The target is HpnM, a hopanoid biosynthesis associated membrane protein from Acidithiobacillus: MIVRERYIKVIILTATCGLISLGSAGAWAAGLATQTSALSTNQVSTPEQVISDLNTALIQSMRTGPSGTYEQRFHILYPVIRSAFNFPLISQMTLGSGWNSLNISQQNQFVQVLTKYSAANYASHFDHYAGQKFTLSPPKMAAGGDVIITSVLISHDGAKNQFAYILRKSDGQWQILNVSTDGVSNMAIEKSEFTGALKKVGFDTLMEQLKAHTANLAQSHT

The starting design is a 63-residue minibinder: SWWSRRLRRIYKKIREYLKKKAKSGEDIDEAVEEFIEDGNIDPDDPEALELLEDAVEEYLMMN

Backbone model:
Amino acid sequence: MIVRERYIKVIILTATCGLISLGSAGAWAAGLATQTSALSTNQVSTPEQVISDLNTALIQSMRTGPSGTYEQRFHILYPVIRSAFNFPLISQMTLGSGWNSLNISQQNQFVQVLTKYSAANYASHFDHYAGQKFTLSPPKMAAGGDVIITSVLISHDGAKNQFAYILRKSDGQWQILNVSTDGVSNMAIEKSEFTGALKKVGFDTLMEQLKAHTANLAQSHT
Amino acid sequence: SWWSRRLRRIYKKIREYLKKKAKSGEDIDEAVEEFIEDGNIDPDDPEALELLEDAVEEYLMMN
Repeated sequence: MIVRERYIKVIILTATCGLISLGSAGAWAAGLATQTSALSTNQVSTPEQVISDLNTALIQSMRTGPSGTYEQRFHILYPVIRSAFNFPLISQMTLGSGWNSLNISQQNQFVQVLTKYSAANYASHFDHYAGQKFTLSPPKMAAGGDVIITSVLISHDGAKNQFAYILRKSDGQWQILNVSTDGVSNMAIEKSEFTGALKKVGFDTLMEQLKAHTANLAQSHT
Repeated sequence: SWWSRRLRRIYKKIREYLKKKAKSGEDIDEAVEEFIEDGNIDPDDPEALELLEDAVEEYLMMN
């Protein structure tokens, strides 16, 4: 089966947009069964702790509320997202065979740009708290020692959005390789979009498109 | 963007099909061939074919 390559806007953008819709789906009742399992340590994290830390940061971002700015949310989220996700490996996976066509400088640039774009997506969309809460599943083992954790964001009115994380241990640290939002793999969408764009418009144009979308997220929720 | 919604819709269609065929015990390679032959995916659409391959691989990893 031959896969034809096309570039399309990133699932990271659409995944976080769906989460924003959760925030608008209803008012929260009080009774939070919260995912406030704070880190038990700063340095050694289980897969559950990695996702719990991310969820804590997402709630913190949402709690900046109407008086908060995008820059405040980005400041909260960027370090957590940069640490929680293995962006070097994600970059390699989303560019497929095109990764090997890049020199080291281009590879480093793509990692940096994708990291900022991903954090911008979260900062743009996790901007309103209405009592939402996250659940966290027990870890499920996947092939090759990877771990799957499912987290559900529950709105007051009972609406749910599911995030399925695949984590891999690298250099003693668990990091996220993929998020599936409501059954749609971010990695699969990104790979289709980025490999297509790399072939169709080339690396420099792909970088400009990602930077432009990052700038648009900072300015509005487009 | 709106065109990201197209890829999401295709991915969901593939995933639901694979779940259905797994329930019936059909071989996954046969299920994929049928999916294409039935016109569920344009064989000249490289984005859709890549999604199909990735969805199959991910399904097998998750199950």

The site centers on the target's G183–S185 loop and the helix after it, which carries A188, I189, K191, S192 and E193. Beside them lie strands bearing K140, I148 and S180. The binder meets this surface with its first and third helices. All structures and changes in binding described here are a model's predictions, not experimental observations.

Each candidate is compared with the baseline, the best design up to that point. Substitutions are always in the binder. Residues numbered above 63 belong to the target, and lower numbers belong to the binder unless stated otherwise.

## Candidate 1

What does P43V+E47L do, when loop residue P43 has no steady target contact and E47, in helix 3, only grazes S192?

Predicted binding is essentially unchanged, and the starting design remains the baseline. In a shifted pose, V43 rests against the target's T14 and A15, and L47 forms a backbone hydrogen bond with S192. S4 loses its hydrogen bond to E193, so gains and losses may cancel.

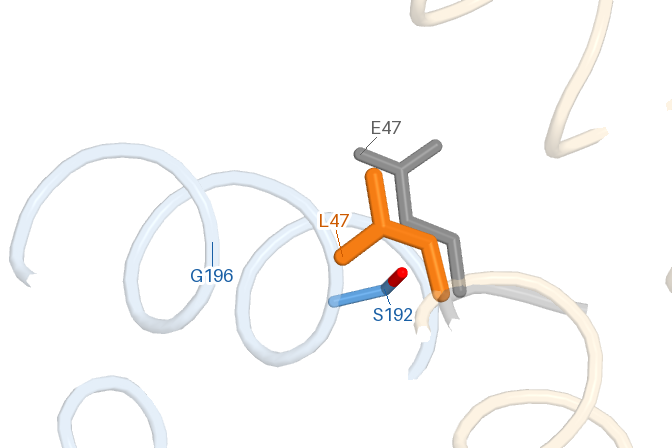
E47L near target S192 and G196, with the old binder laid onto the new pose, the old side chain in gray, the new one in orange and target residues in blue. Only one of the repeated predictions is pictured each time, with dashes for its possible hydrogen bonds; a bond that most other predictions lack is treated as absent in the text.

## Candidate 2

Y11, in helix 1, lies against V184, S185 and A188. What happens with Y11V?

Predicted binding is reduced, and the substitution is dropped. The model finds no reliable pose. Valine is probably too short to cover the surface that the tyrosine ring spans, and its branching near the backbone is less favorable in a helix.

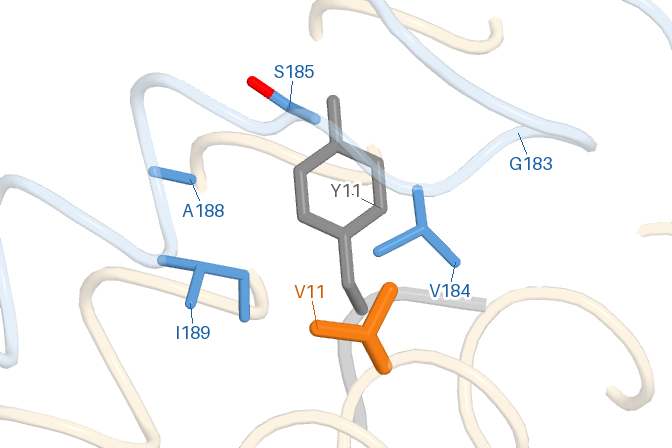
Y11V with target G183, V184, S185, A188 and I189.

## Candidate 3

S1, at the start of the chain, has no lasting contact, while M61, in helix 3, brushes A142 and D146. How does S1F+M61F fare?

It leaves predicted binding about the same and is not kept. F1 finds no partner. F61 packs against A142, A143, D146 and I166, but the pose moves and E50 stops packing against K191. Covering more target surface in one place does not necessarily help overall.

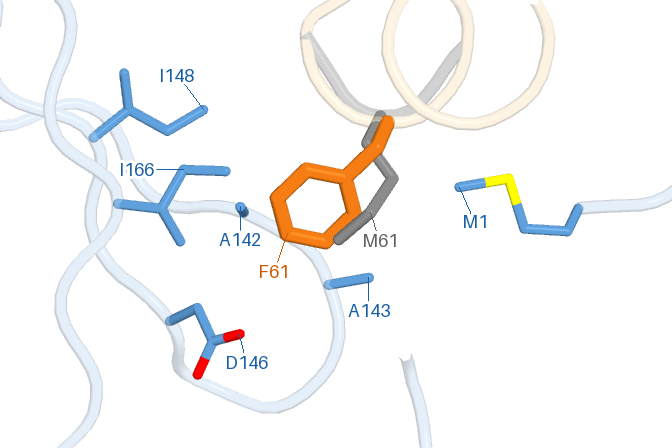
M61F near target A142, A143, D146 and I166, with the old binder laid onto the new pose.

## Candidate 4

R8, in helix 1, makes glancing contact with V184, N186 and I189. What is the effect of R8K?

Predicted binding is effectively unchanged, so R8 stays. K8 settles against I189 as the pose shifts. Both residues have long, flexible side chains with a positive tip, so this largely nonpolar patch probably sees little difference.

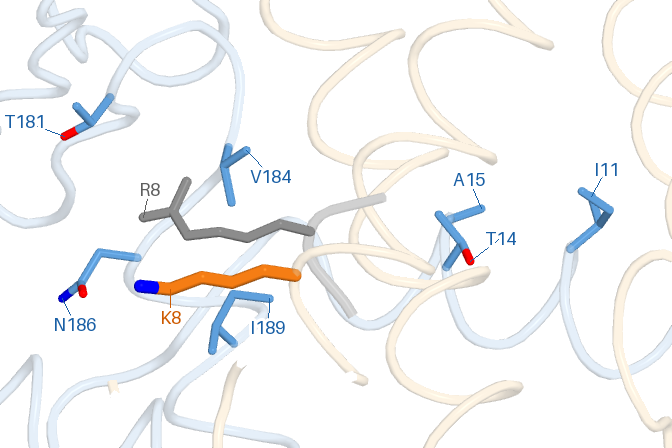
R8K with target V184, N186 and I189.

## Candidate 5

L52 sits in helix 3 without a steady target contact. What follows from L52V?

The baseline stands, with predicted binding nearly unchanged. V52 is likewise out of contact, although the pose moves and E58 loses its hydrogen bond to S180. The smaller side chain seems to be tolerated here.

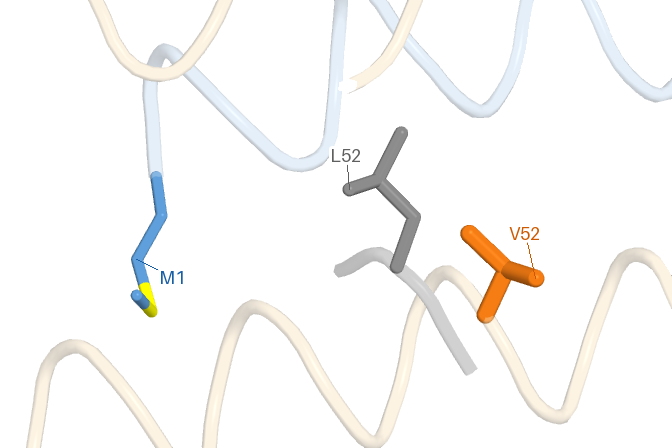
L52V with target M1.

## Candidate 6

E53, also in helix 3, has no consistent partner on the target. How does the design respond to E53L?

Predicted binding is again about the same, and E53 is retained. L53 makes no steady contact either. A shift in pose brings W2 against E193 and Q209, while the S4–E193 hydrogen bond and the packing of E50 against K191 disappear. The exchange appears roughly even.

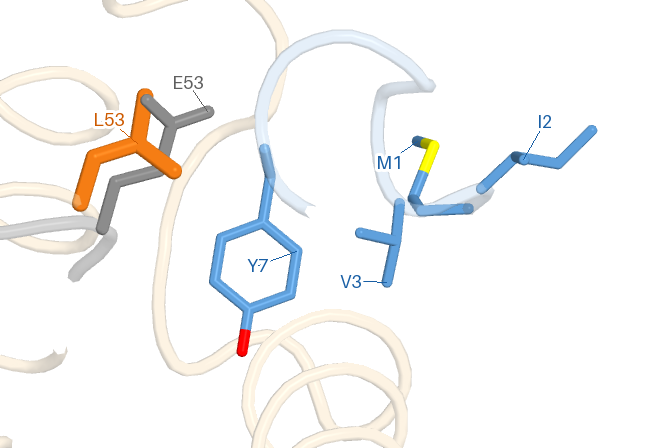
E53L with target M1, I2, V3 and Y7.

## Candidate 7

E58, in helix 3, hydrogen bonds to S180 and S185. What does E58S do?

Predicted binding is roughly unchanged, and the substitution is not adopted. The pose is too uncertain for contacts to be assigned to S58. The result tentatively suggests that the glutamate's hydrogen bonds add little on balance.

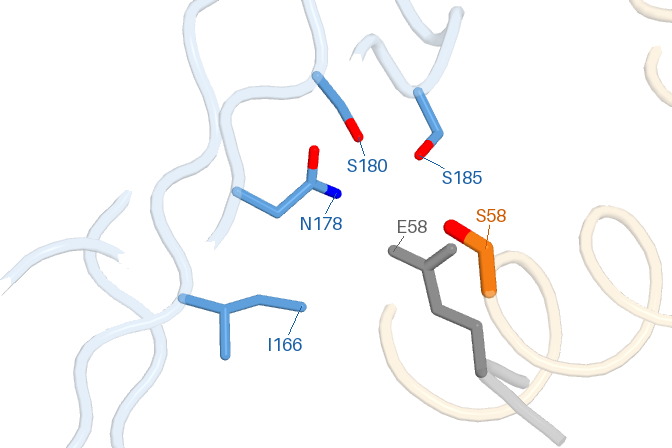
E58S with target I166, N178, S180 and S185.

## Candidate 8

S4, in helix 1, hydrogen bonds to E193, and M61 lightly touches A142 and D146. What comes of S4R+M61K?

Predicted binding is improved, and this becomes the baseline. R4 packs against E193, forms a salt bridge with it and hydrogen bonds to Y117. K61 packs against D146 and I166 and forms a salt bridge with D146, despite the like charge of nearby R168. In the shifted pose M62 reaches I166, while the W3–E193, K12–V184 and L51–I189 contacts lapse.

Pairing positive side chains with acidic target residues at both ends of the site is the likely benefit, though the share of each substitution is unknown.

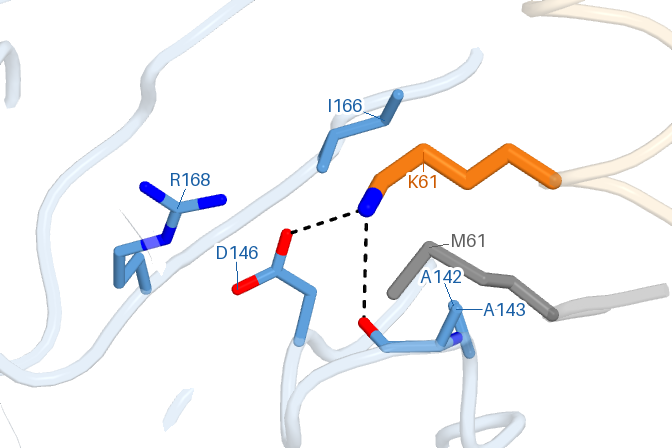
M61K with target A142, A143, D146, I166 and R168.

## Candidate 9

L51, in helix 3, rests on A188. What is the result of L51R?

Predicted binding is sharply reduced, so leucine stays. No dependable pose emerges. Alanine offers a small nonpolar surface and nothing to pair with a charge, so arginine is probably hard to accommodate, especially with the positive K191 nearby.

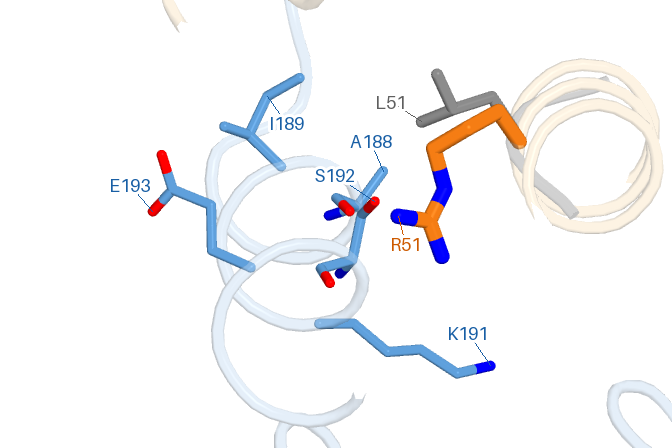
L51R near target A188, I189, K191 and S192, with the variant laid onto the earlier design's pose.

## Candidate 10

Y11 covers V184, S185 and A188. M62, in helix 3, packs against I148 and I166 and makes a backbone hydrogen bond with K140. How does Y11W+M62N turn out?

The pair greatly reduces predicted binding and is discarded. The model cannot place the binder with confidence. Tryptophan may be too bulky for the tyrosine's place, and polar asparagine may suit the isoleucines poorly. Either or both could be responsible.

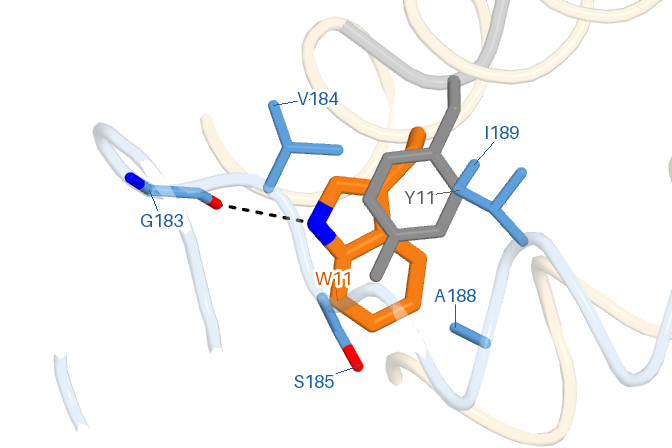
Y11W with target G183, V184, S185, A188 and I189.

## Candidate 11

With Y11 still lying across V184, S185 and A188, what does Y11L do?

Predicted binding is strongly reduced, with no trustworthy pose, and Y11 remains. Leucine is hydrophobic and well suited to helices, so those properties alone seem insufficient. Taken with the valine and tryptophan candidates, this points to a preference for tyrosine's particular size and flat shape.

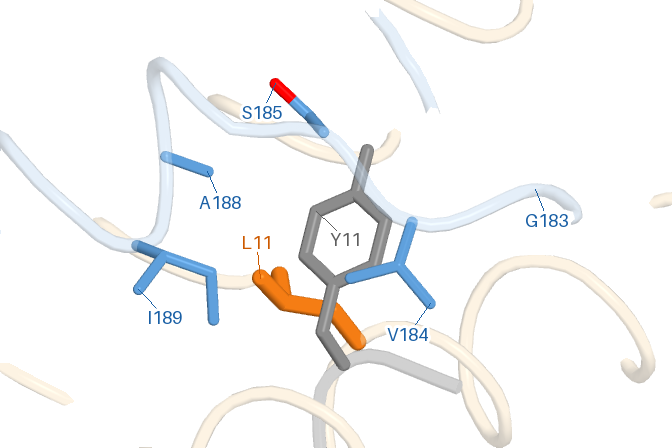
Y11L with target G183, V184, S185, A188 and I189.

## Candidate 12

R4 lies against E193, forming a salt bridge with it and a hydrogen bond with Y117. What changes with R4K?

Predicted binding is reduced, and the baseline keeps arginine. The pose is uncertain, so any explanation is tentative. Lysine preserves the charge but lacks arginine's broad guanidinium group, which can donate hydrogen bonds in several directions and may be better at engaging E193 and Y117 together.

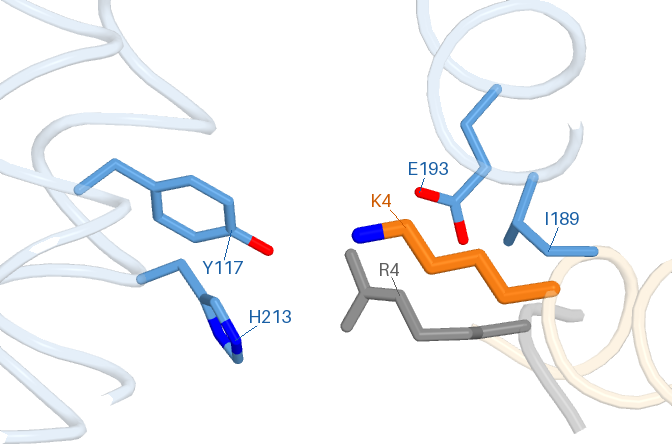
R4K near target Y117, I189 and E193, with the variant laid onto the earlier design's pose.

## Candidate 13

Loop residue D27 has no steady target contact, and E50, in helix 3, now forms a salt bridge with K191. What is the effect of D27R+E50Y?

A large reduction in predicted binding follows, and neither substitution is kept. There is no reliable pose to inspect. Removing an acidic partner of K191 is a plausible cause, but D27R also reverses a charge and could disturb the binder itself.

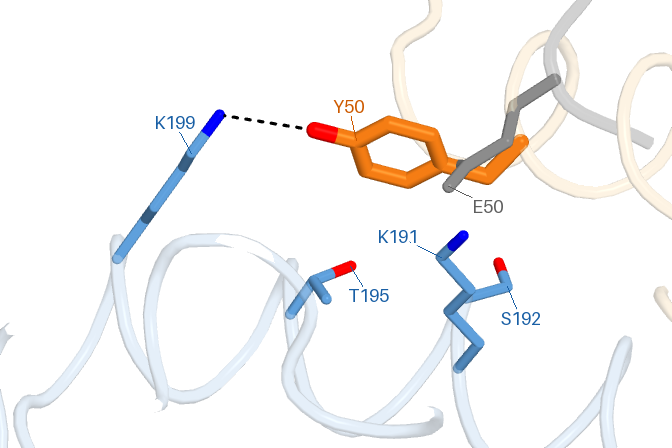
E50Y with target K191, S192, T195 and K199.

## Candidate 14

R15, in helix 1, packs against G183 and hydrogen bonds to its backbone. How does R15N fare?

Predicted binding is improved, giving a new baseline. N15 keeps the backbone hydrogen bond with a shorter, neutral side chain. As the pose adjusts, Y11 reaches G183, K12 regains V184 and V32 meets the target's Y7. The smaller residue may let helix 1 sit more snugly against the loop.

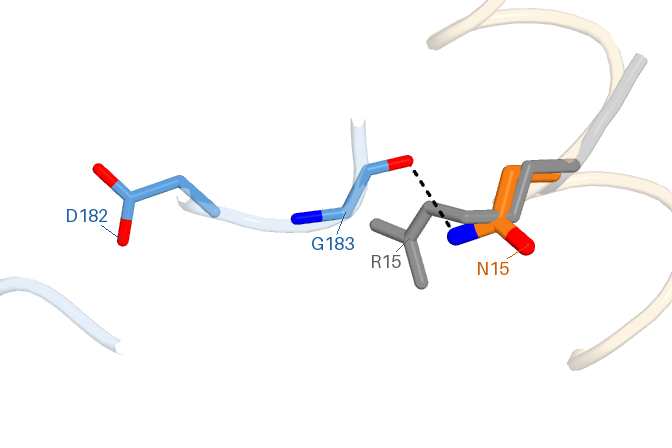
R15N with target D182 and G183.

## Candidate 15

In the current baseline, E58 hydrogen bonds to N178 and S180. What happens with E58L?

This improves predicted binding, and L58 is carried forward. Leucine gives up the hydrogen bonds and packs against S185. The pose shifts, parting V32 from the target's Y7 and E53 from the target's V10.

Glutamate probably pays a price for shedding water here that its hydrogen bonds barely repay. Serine removes the charge without a gain, which suggests that nonpolar bulk matters too.

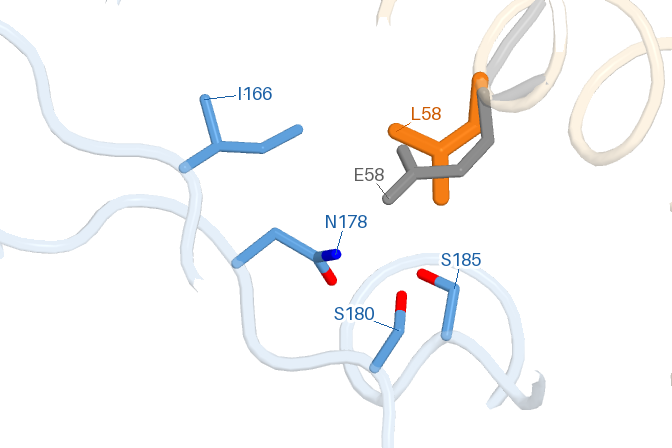
E58L near target I166, N178, S180 and S185, with the old binder laid onto the new pose.

## Candidate 16

P46, in helix 3, has no steady target contact, and L58 rests against S185. What does P46D+L58V bring?

Predicted binding is improved, and both substitutions enter the baseline. D46 stays out of contact, while V58 still packs against S185. The adjusted pose adds packing of Y11 against I189, D54 against K191 and M62 against A164. Compact valine may allow a closer fit, and aspartate may favor the start of the helix, but their effects cannot be separated.

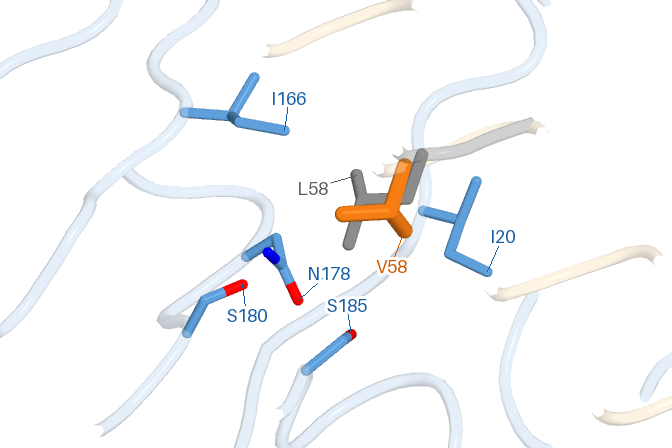
L58V with target I166, N178, S180 and S185.

## Candidate 17

D54, in helix 3, packs against K191 and forms a salt bridge with it. What is the outcome of D54N?

Predicted binding is reduced, so D54 stays. N54 packs against A188 and K191 and hydrogen bonds to the A188 backbone, but cannot form the salt bridge. The pose shifts: D29, P43 and E47 pick up contacts, while L7–S192, R8–I189 and M62–A164 are lost. Because the two side chains are so similar in size, the missing negative charge is the likely cause.

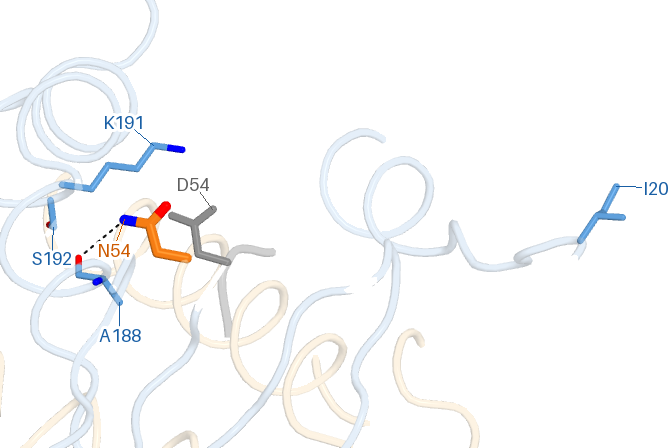
D54N with target A188, K191 and S192.

## Candidate 18

R8 now packs against V184 and I189. M62 packs against I148, A164 and I166 and keeps its backbone hydrogen bond with K140. How does R8I+M62L compare?

The pair improves predicted binding and becomes the baseline. The pose shifts, but both positions keep the same partners, so the contacts alone do not explain the gain. Both patches are nonpolar and may favor branched hydrocarbon side chains over flexible arginine and methionine. Neither substitution can be credited individually.

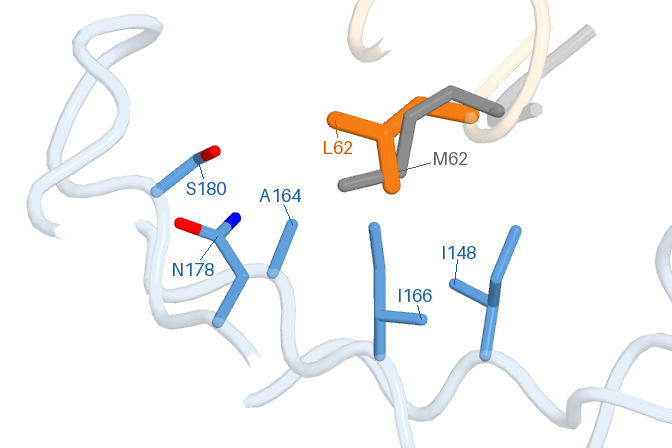
M62L with target I148, A164, I166, N178 and S180.

## The resulting design

Candidate 18 is the best design overall: SWWRRRLIRIYKKINEYLKKKAKSGEDIDEAVEEFIEDGNIDPDDDEALELLEDAVEVYLKLN

It differs from the start by S4R+R8I+R15N+P46D+E58V+M61K+M62L. Its predicted binding is greatly improved, and the model is confident about its interface.

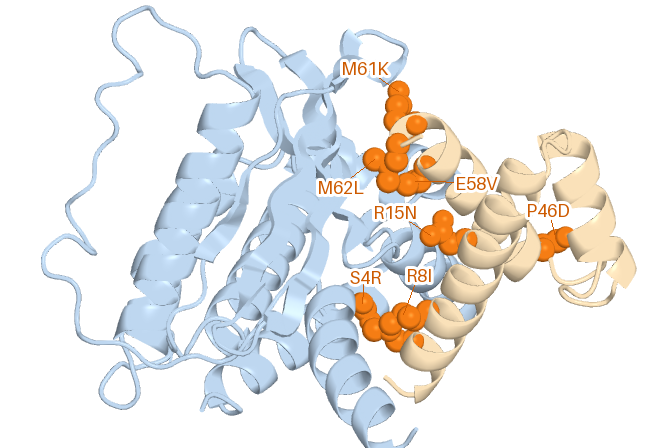
The whole final complex, with the target in pale blue, the binder in pale orange and side chains that differ from the start as orange spheres.

## What the target wants

The predictions favor a largely nonpolar center flanked by matched charges. On helix 1, Y11 spans G183, V184, S185, A188 and I189, supported by L7 against I189 and S192, I8 against V184 and I189, and K12 against V184. Short, neutral asparagine is preferred to arginine at position 15, although it is not among the final design's main contacts.

On helix 3, the favored side chains are leucine at 51 against A188, valine or leucine at 58 against S185, and a hydrophobic residue such as leucine at 62 against I148, A164 and I166. Around this center, R4 pairs with E193, D54 with K191 and K61 with D146.

The predictions argue against replacing Y11 with valine or leucine, putting arginine at 51, neutralizing D54 or exchanging R4 for lysine. Tryptophan at 11, asparagine at 62, arginine at 27 and tyrosine at 50 also call for caution, though each appears only in a paired substitution. Added hydrophobic bulk at positions out of contact, such as 1 and 53, brings no predicted benefit in these candidates.